# Reading a nanobody interface on a response regulator

One phenylalanine stands out on this target surface: framework and loop residues of the nanobody all converge on it. Around it lie a greasy patch, several acidic residues and the exposed edge of a strand.

The target is a two-component response regulator from *Rhodovulum* sp. PH10, and the sequence shown may be only one domain of it. Such proteins are signalling switches controlled by phosphorylation.

Target: MARILVIDDDELVRTSLRVLLETEGHELVLVENGRAGLASAGATPFDLVICDVFMPEMDGFETIRALHRRHPSLPVLVMSGNRIERTGAPAPDFLRMAVDLGAVGSLRKPLQASEILAAVARCLAVRPGPAT

Starting nanobody: QVKLEESGGGLVQAGGSLRLSCAASERISGDYMMAWFRQAPGAEREFVAVIRSTTGSIYYADSVKGRFTISRDNAKVTVYLQMNNLKREDTAVYFCAVLIFIRTGSRNSYYEYWGQGTQVTVSS

A model of the two together, with the target as the first chain:
Amino acid sequence: MARILVIDDDELVRTSLRVLLETEGHELVLVENGRAGLASAGATPFDLVICDVFMPEMDGFETIRALHRRHPSLPVLVMSGNRIERTGAPAPDFLRMAVDLGAVGSLRKPLQASEILAAVARCLAVRPGPAT
Amino acid sequence: QVKLEESGGGLVQAGGSLRLSCAASERISGDYMMAWFRQAPGAEREFVAVIRSTTGSIYYADSVKGRFTISRDNAKVTVYLQMNNLKREDTAVYFCAVLIFIRTGSRNSYYEYWGQGTQVTVSS
């Protein structure tokens, strides 16, 4: 069981993640923008943040950098938008930037349940557990 | 299809300067990011700098902060990278990339385009 902050401006995504992760026994706090996300992370402790990088007001990259600076041991897993087209040289994708800014991994929408559960489990397994 | 063309790479001595340019083949309106990444021999591609069209937000990798400046042309979809005080560890192929954001209702989607890269070599 973990306490997870979800930051995504898409209500369908927030609802889908709540249903999926609460069924696995996690407690979720869901917010729709980076400002609310930073406020929540400052108010109560979390074990993981799941953050969309393509938000309109405060973009997710700015949010990731702020979370990492303020809470360096809090893992942040990013979600990207739905990629319509990719052309050019073969390379690690654009989401590599999120890792360089402090995220621990990324997921691309549309999200599959097994991929989410595996990524969440991996993020929770590597962090120092709650003492006691 | 948007094509990106980088230019301005070359050989330069340590401490020197170069200016990279990246031009899009077509006009891009609305919300997009243009970024520079680099890949040294035997390394993974890493982020260098990014600028967002709508907010004007700029981010730099820690390794280049204070030495590199990203900017864009008001009239075109063209991005520049001014590289000052170059070091041997800055040697890499530099790639331009653009993300073009599309919203359909609350759904966030994007196009991702990359250039072919331009070589920057810092000697001495």

Numbering is sequential along each chain, not an antibody scheme. Structures and outcomes alike come from computation on modelled interfaces, not from experiments.

The phenylalanine is the target's Phe94. In the starting model, the binder's Met33, Ala35, Phe37, Ala97, Leu99 and Trp114 pack against it. The long CDR3 also runs alongside target residues 82 to 87, pairing backbone to backbone. The starting design is the first incumbent, and each variant is compared with the incumbent of its moment.

## 1. Ser109Asn + Tyr110Glu

What if two neighbours in CDR3 both change? Ser109 packs on the target's Asn82 and Ile84. Tyr110 covers Phe54, Gly81, Asn82 and Arg83, and hydrogen-bonds to Arg108. The pair is predicted to weaken binding, so the starting design stays. The model places neither new side chain reliably, but losing Tyr110's broad aromatic surface is a plausible cost.

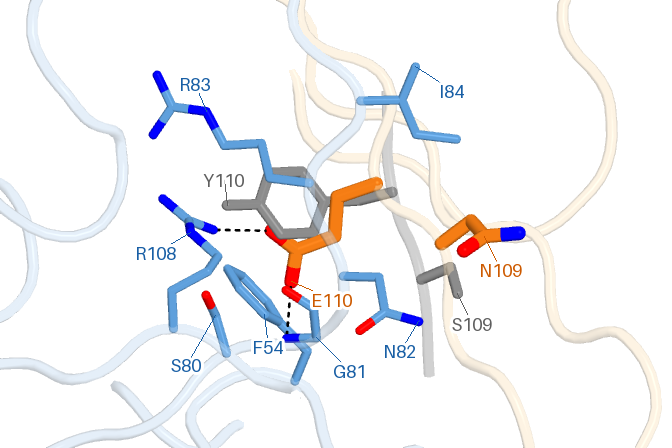
Close-up of Ser109Asn + Tyr110Glu, with old side chains in gray, new ones in orange and target residues, including Phe54, Asn82, Arg83 and Ile84, in blue. Dashes in these pictures mark polar contacts in a single prediction; only those that persist from model to model count as bonds in the text.

## 2. Ser106Arg + Ser109Asp

Can charge replace two small CDR3 serines? Ser106 rests on the target's Asp10, and Ser109 on Asn82 and Ile84. This variant is inferior by the score, and the incumbent is kept. Neither new side chain has a dependable position, so the contacts don't explain the result or divide the blame.

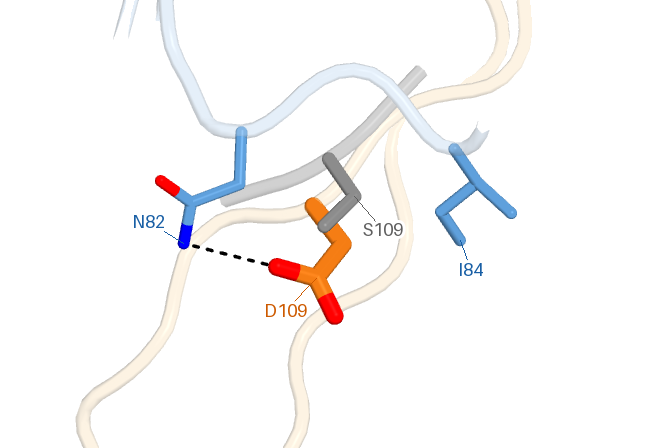
Close-up of Ser109Asp beside the target's Asn82 and Ile84.

## 3. Tyr59Asp + Tyr111Lys

What happens when two tyrosines give way to opposite charges? In CDR2, Tyr59 packs on the target's Glu62 and Arg65; in CDR3, Tyr111 packs on Ile84 and Glu85. Computed binding goes up, and this variant becomes the incumbent. Asp59 now forms a salt bridge with Arg65 and touches Leu101, while Lys111 keeps its neighbours and adds a salt bridge with Glu85. Each new charge meets its opposite, a likely reason for the gain, though the shares of the two mutations are unknown.

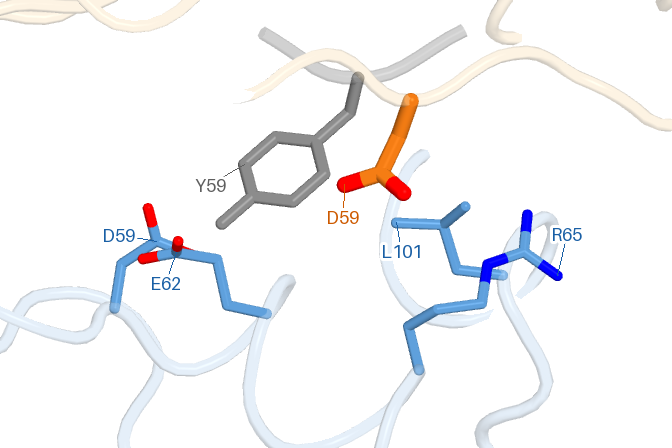
Close-up of Tyr59Asp near the target's Asp59, Glu62, Arg65 and Leu101.

## 4. Tyr110Leu + Glu112Leu

Could plain greasy side chains serve in the middle of CDR3? Tyr110 has the contacts described earlier, and Glu112 forms a salt bridge with the target's Arg83 while its backbone pairs with Glu85 and Thr87. Predicted affinity is far lower, and the incumbent holds. The leucines have no trustworthy placement. Leucine cannot carry Glu112's charge, which probably contributes, but the two mutations cannot be separated.

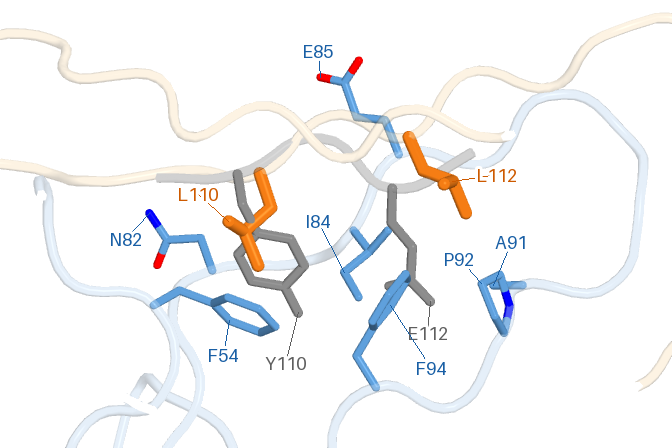
Close-up of Tyr110Leu + Glu112Leu with the target's Phe54, Asn82, Ile84, Glu85 and Phe94 among the residues drawn.

## 5. Lys111Tyr

How much rests on Lys111 alone? It packs on the target's Ile84 and Glu85 and forms a salt bridge with Glu85; this mutation restores the original tyrosine while Asp59 stays. The change is predicted to impair binding severely, and the incumbent keeps Lys111. Tyr111 is not confidently placed, but it has no positive charge to offer Glu85, a likely part of the loss.

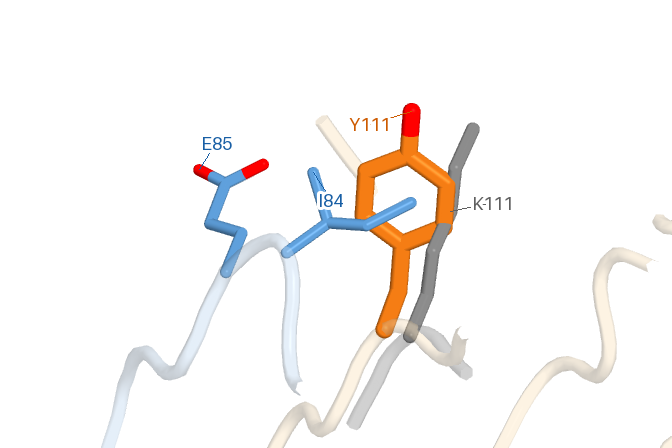
Close-up of Lys111Tyr beside the target's Ile84 and Glu85.

## 6. Leu99Arg + Tyr113Asn

Do the two ends of the CDR3 contact surface accept polar replacements? Leu99 packs on the target's Phe54 and Phe94. Tyr113 packs on Glu85 and Thr87 and hydrogen-bonds to Glu85. Computed binding drops sharply, leaving the incumbent in place. The new side chains are poorly defined in the model. A charged arginine suits two phenylalanines badly, which may be one cause, but the pair hides each mutation's share.

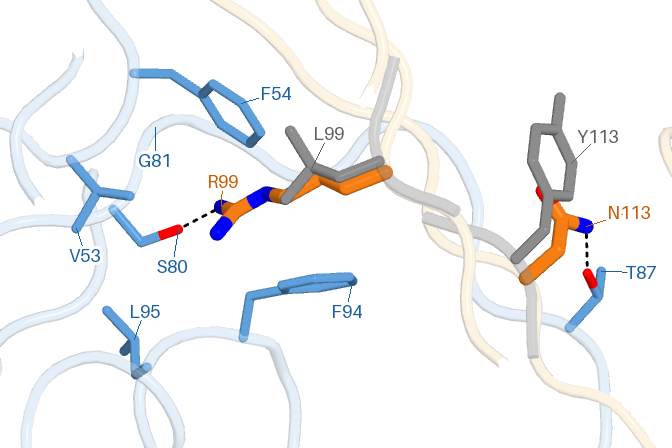
Close-up of Leu99Arg + Tyr113Asn with the target's Phe54, Thr87, Phe94 and Leu95 among the residues drawn.

## 7. Ser106Arg

Is there use for a long, positive side chain near the target's acidic residues? Ser106 has only marginal contact with Asp10. The variant is predicted to bind about as well as the incumbent, which is retained. Arg106 reaches toward Asp10, Glu11 and Leu12, but only grazes them, so its charge seems to gain little.

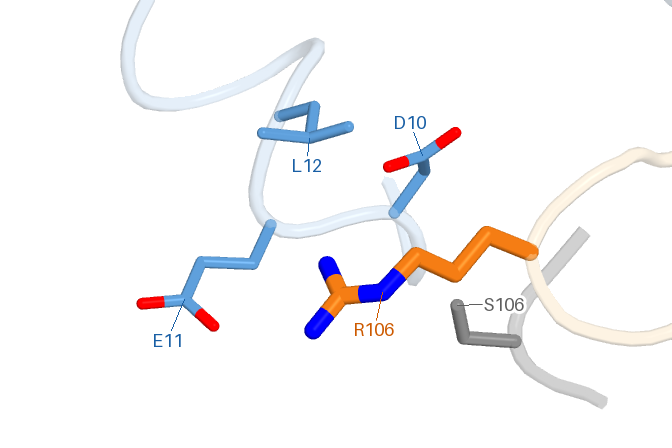
Close-up of Ser106Arg near the target's Asp10, Glu11 and Leu12.

## 8. Arg103Lys + Lys111Leu

What if one positive residue is swapped for another while a second loses its charge? Arg103 packs on the target's Pro56; Lys111 packs on Ile84 and Glu85 and forms a salt bridge with Glu85. The pair is predicted to weaken binding greatly, and the incumbent survives. Neither replacement is placed with confidence. Leucine's lack of charge opposite Glu85 is a reasonable suspect, but Arg103Lys may also contribute.

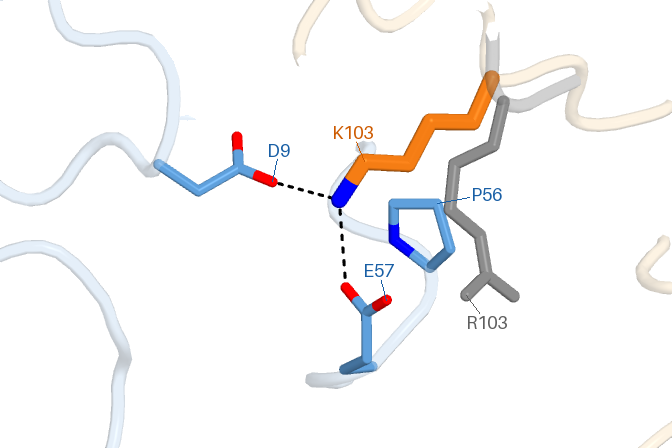
Close-up of Arg103Lys near the target's Asp9, Pro56 and Glu57.

## 9. Tyr110Asn

Can a small polar side chain do Tyr110's work? The tyrosine packs on the target's Phe54, Gly81, Asn82 and Arg83, hydrogen-bonds to Arg108, and pairs through its backbone with Asn82 and Ile84. By the score, the variant is inferior, and Tyr110 remains. Asn110 still touches Phe54 and pairs with Ile84, but its other contacts vanish. The smaller side chain probably covers too little surface.

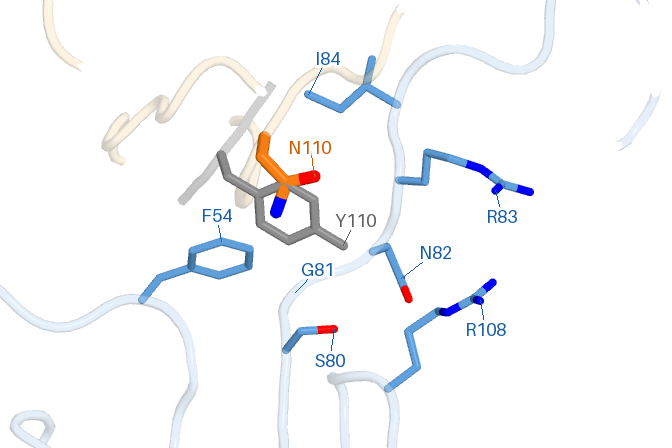
Close-up of Tyr110Asn near the target's Phe54, Gly81, Asn82, Arg83 and Arg108.

## 10. Leu99Trp + Asn108Trp

Would two large aromatics make better use of the greasy patch? Leu99 packs on the target's Phe54 and Phe94. Asn108 hydrogen-bonds to Asp9 and pairs through its backbone with Asn82. Predicted affinity is lower, so the incumbent stands. Trp99 shifts to Phe94 and Met97, and Trp108 packs on Phe54 and Pro56 but loses Asp9. The binder's Ala35 and Phe37 also lose contact with Phe94, perhaps because the bulk disturbs the packing there.

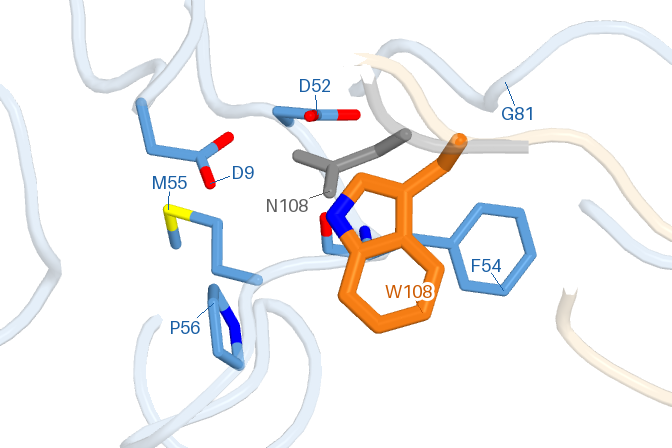
Close-up of Asn108Trp near the target's Asp9, Asp52, Phe54 and Pro56.

## 11. Asp59Glu

Does one more carbon matter if the charge is unchanged? The binder's Asp59 forms a salt bridge with the target's Arg65 and packs on Leu101. The longer acid is predicted to impair binding, and Asp59 is kept. Glu59 holds the salt bridge but loses Leu101, and the binder's Arg52 no longer packs on Glu62. Side-chain length seems to matter here as well as charge.

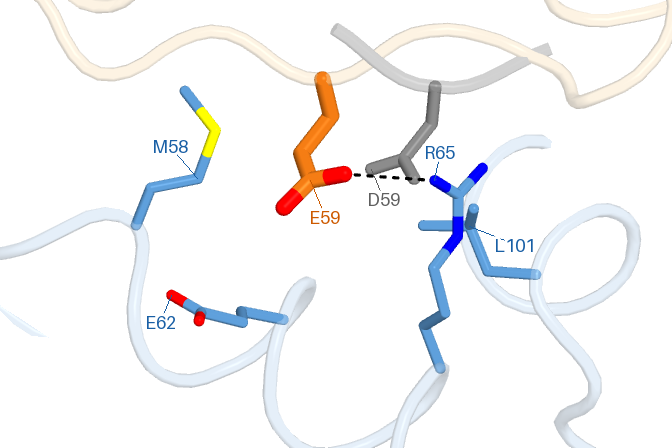
Close-up of Asp59Glu in the binder near the target's Met58, Glu62, Arg65 and Leu101.

## 12. Asn108Tyr

Could a single aromatic at position 108 work? Asn108 hydrogen-bonds to the target's Asp9, and its backbone pairs with Asn82. Computed binding goes down, and the incumbent is unchanged. Tyr108 gains packing on Phe54 and keeps the backbone pairing, but the bond to Asp9 is gone. That lost polar contact may outweigh the added greasy one.

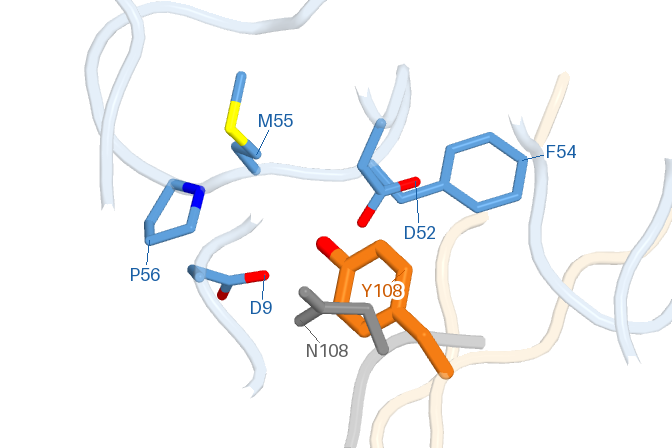
Close-up of Asn108Tyr near the target's Asp9, Asp52, Phe54 and Pro56.

## 13. Phe101Ile

Does Phe101 need its ring? It packs on the target's Phe54 from the tip of CDR3. Isoleucine is predicted to strengthen binding, and the variant becomes the incumbent. Ile101 still packs on Phe54, and the binder's Arg103 gains a hydrogen bond to that residue's backbone, although the salt bridge between Lys111 and Glu85 is no longer seen. The contacts give no clear reason; a smaller greasy residue may simply be enough.

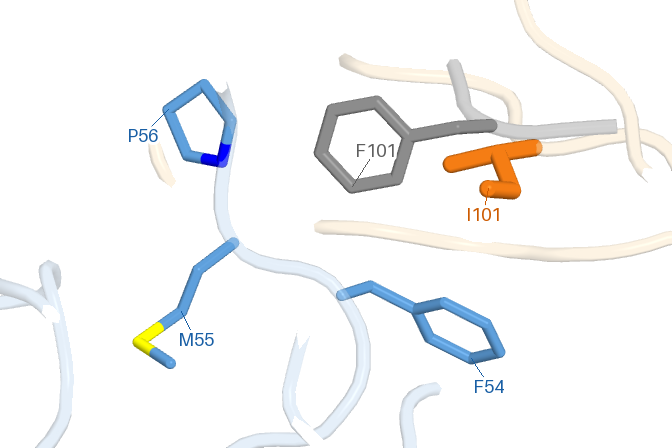
Close-up of Phe101Ile near the target's Phe54, Met55 and Pro56.

## 14. Ser109Asn

What does asparagine do at position 109 by itself? Ser109 packs only on the target's Ile84. The score barely separates this variant from the incumbent, which stays. Asn109 adds a hydrogen bond to the backbone of Asn82 and packs on both Asn82 and Ile84. Meanwhile, Met33 loses Asp59 of the target and Asn108 loses its backbone pairing with Asn82, so gains and losses may cancel.

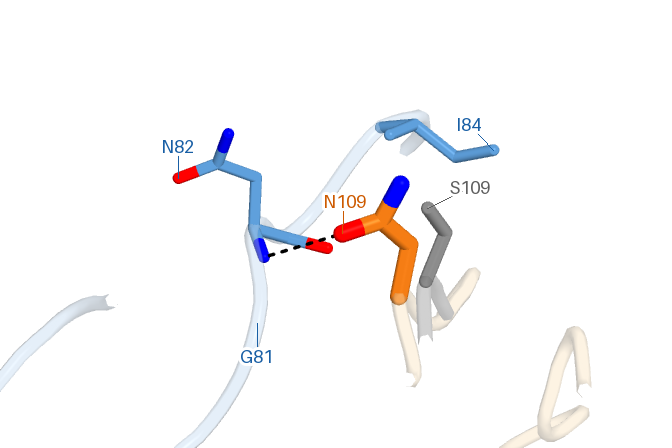
Close-up of Ser109Asn near the target's Gly81, Asn82 and Ile84.

## 15. Met33Tyr + Asp59Trp

What if CDR1 and CDR2 both turn aromatic? Met33 packs on the target's Asp59, Phe61 and Phe94, while the binder's Asp59 forms a salt bridge with Arg65. This pair is superior by the score and becomes the incumbent. Tyr33 packs on Phe54 and Phe94 and hydrogen-bonds to the target's Asp59. Trp59 gives up the salt bridge but spreads over Phe61, Glu62, Arg65 and Leu101. Broader aromatic contact is the likely benefit, with credit shared between the two.

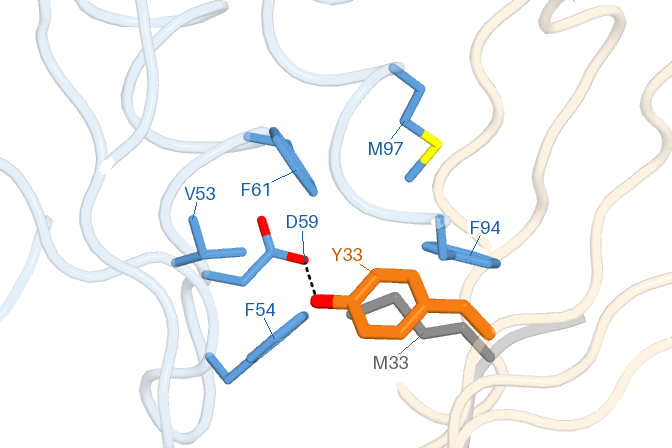
Close-up of Met33Tyr near the target's Phe54, Asp59, Phe61 and Phe94.

## 16. Ser109Asn

Does asparagine at 109 fare differently beside Tyr33 and Trp59? Ser109 again packs only on the target's Ile84. This time the mutation is predicted to improve binding, and it is carried forward. Asn109 again hydrogen-bonds to the backbone of Asn82 and packs on Asn82 and Ile84. Tyr110 also gains a hydrogen bond to Asp93, while Tyr33 loses Phe94. The added polar contact probably helps, and its value appears to depend on the surroundings.

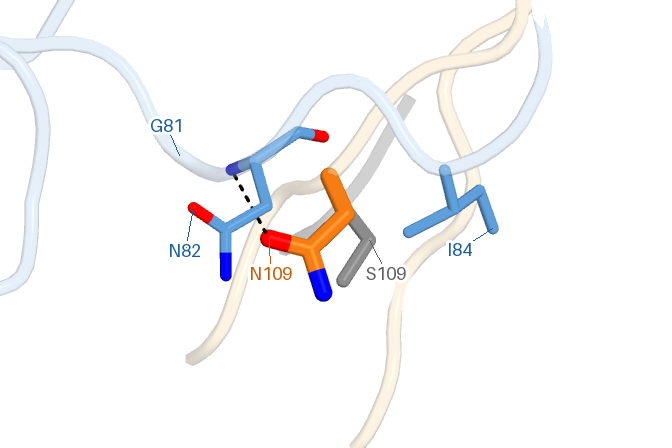
Close-up of Ser109Asn near the target's Gly81, Asn82 and Ile84, in the design carrying Tyr33 and Trp59.

## What this target wants from a binder

The last variant is the overall best, and its predicted binding is far stronger than that of the starting design. It carries Met33Tyr, Tyr59Trp, Phe101Ile, Ser109Asn and Tyr111Lys.

Final nanobody: QVKLEESGGGLVQAGGSLRLSCAASERISGDYYMAWFRQAPGAEREFVAVIRSTTGSIWYADSVKGRFTISRDNAKVTVYLQMNNLKREDTAVYFCAVLIIIRTGSRNNYKEYWGQGTQVTVSS

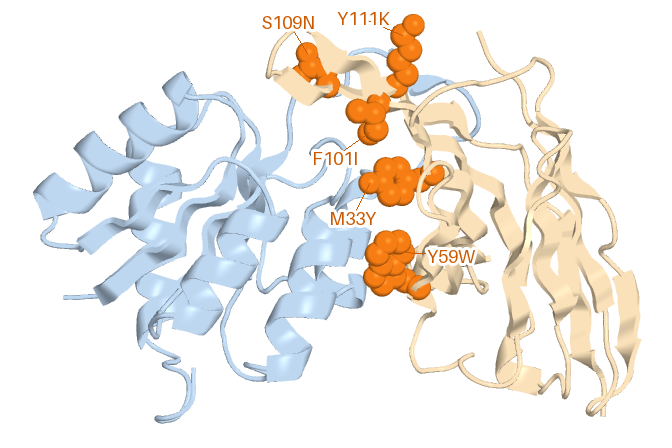
The whole final complex, with the target in pale blue, the binder in pale orange and the side chains that differ from the start as orange spheres.

The predictions favor a binder that matches each part of the surface with its own chemistry. Opposite the target's Glu85, position 111 wants a positive lysine: tyrosine alone costs a great deal, and leucine does badly in a pair. Position 110 wants a tyrosine broad enough to cover Phe54 through Arg83; asparagine falls short, and glutamate and leucine fail in company. Position 108 suits asparagine, which can reach the acidic residues, better than a bulky aromatic.

Near Phe54 and Phe94, Leu99 is best left greasy and moderate in size, though its replacements were only tried in pairs. Isoleucine suffices at 101. Glu112, Tyr113 and Arg103 also look worth keeping, on the same uncertain footing. Tyrosine at 33 and tryptophan at 59 work well together, but neither has been tested alone. Asparagine at 109 is neutral or helpful depending on its neighbours, and position 106 offers little either way.

What to avoid is adding bulk where a polar contact does the work, or removing charge that faces its opposite.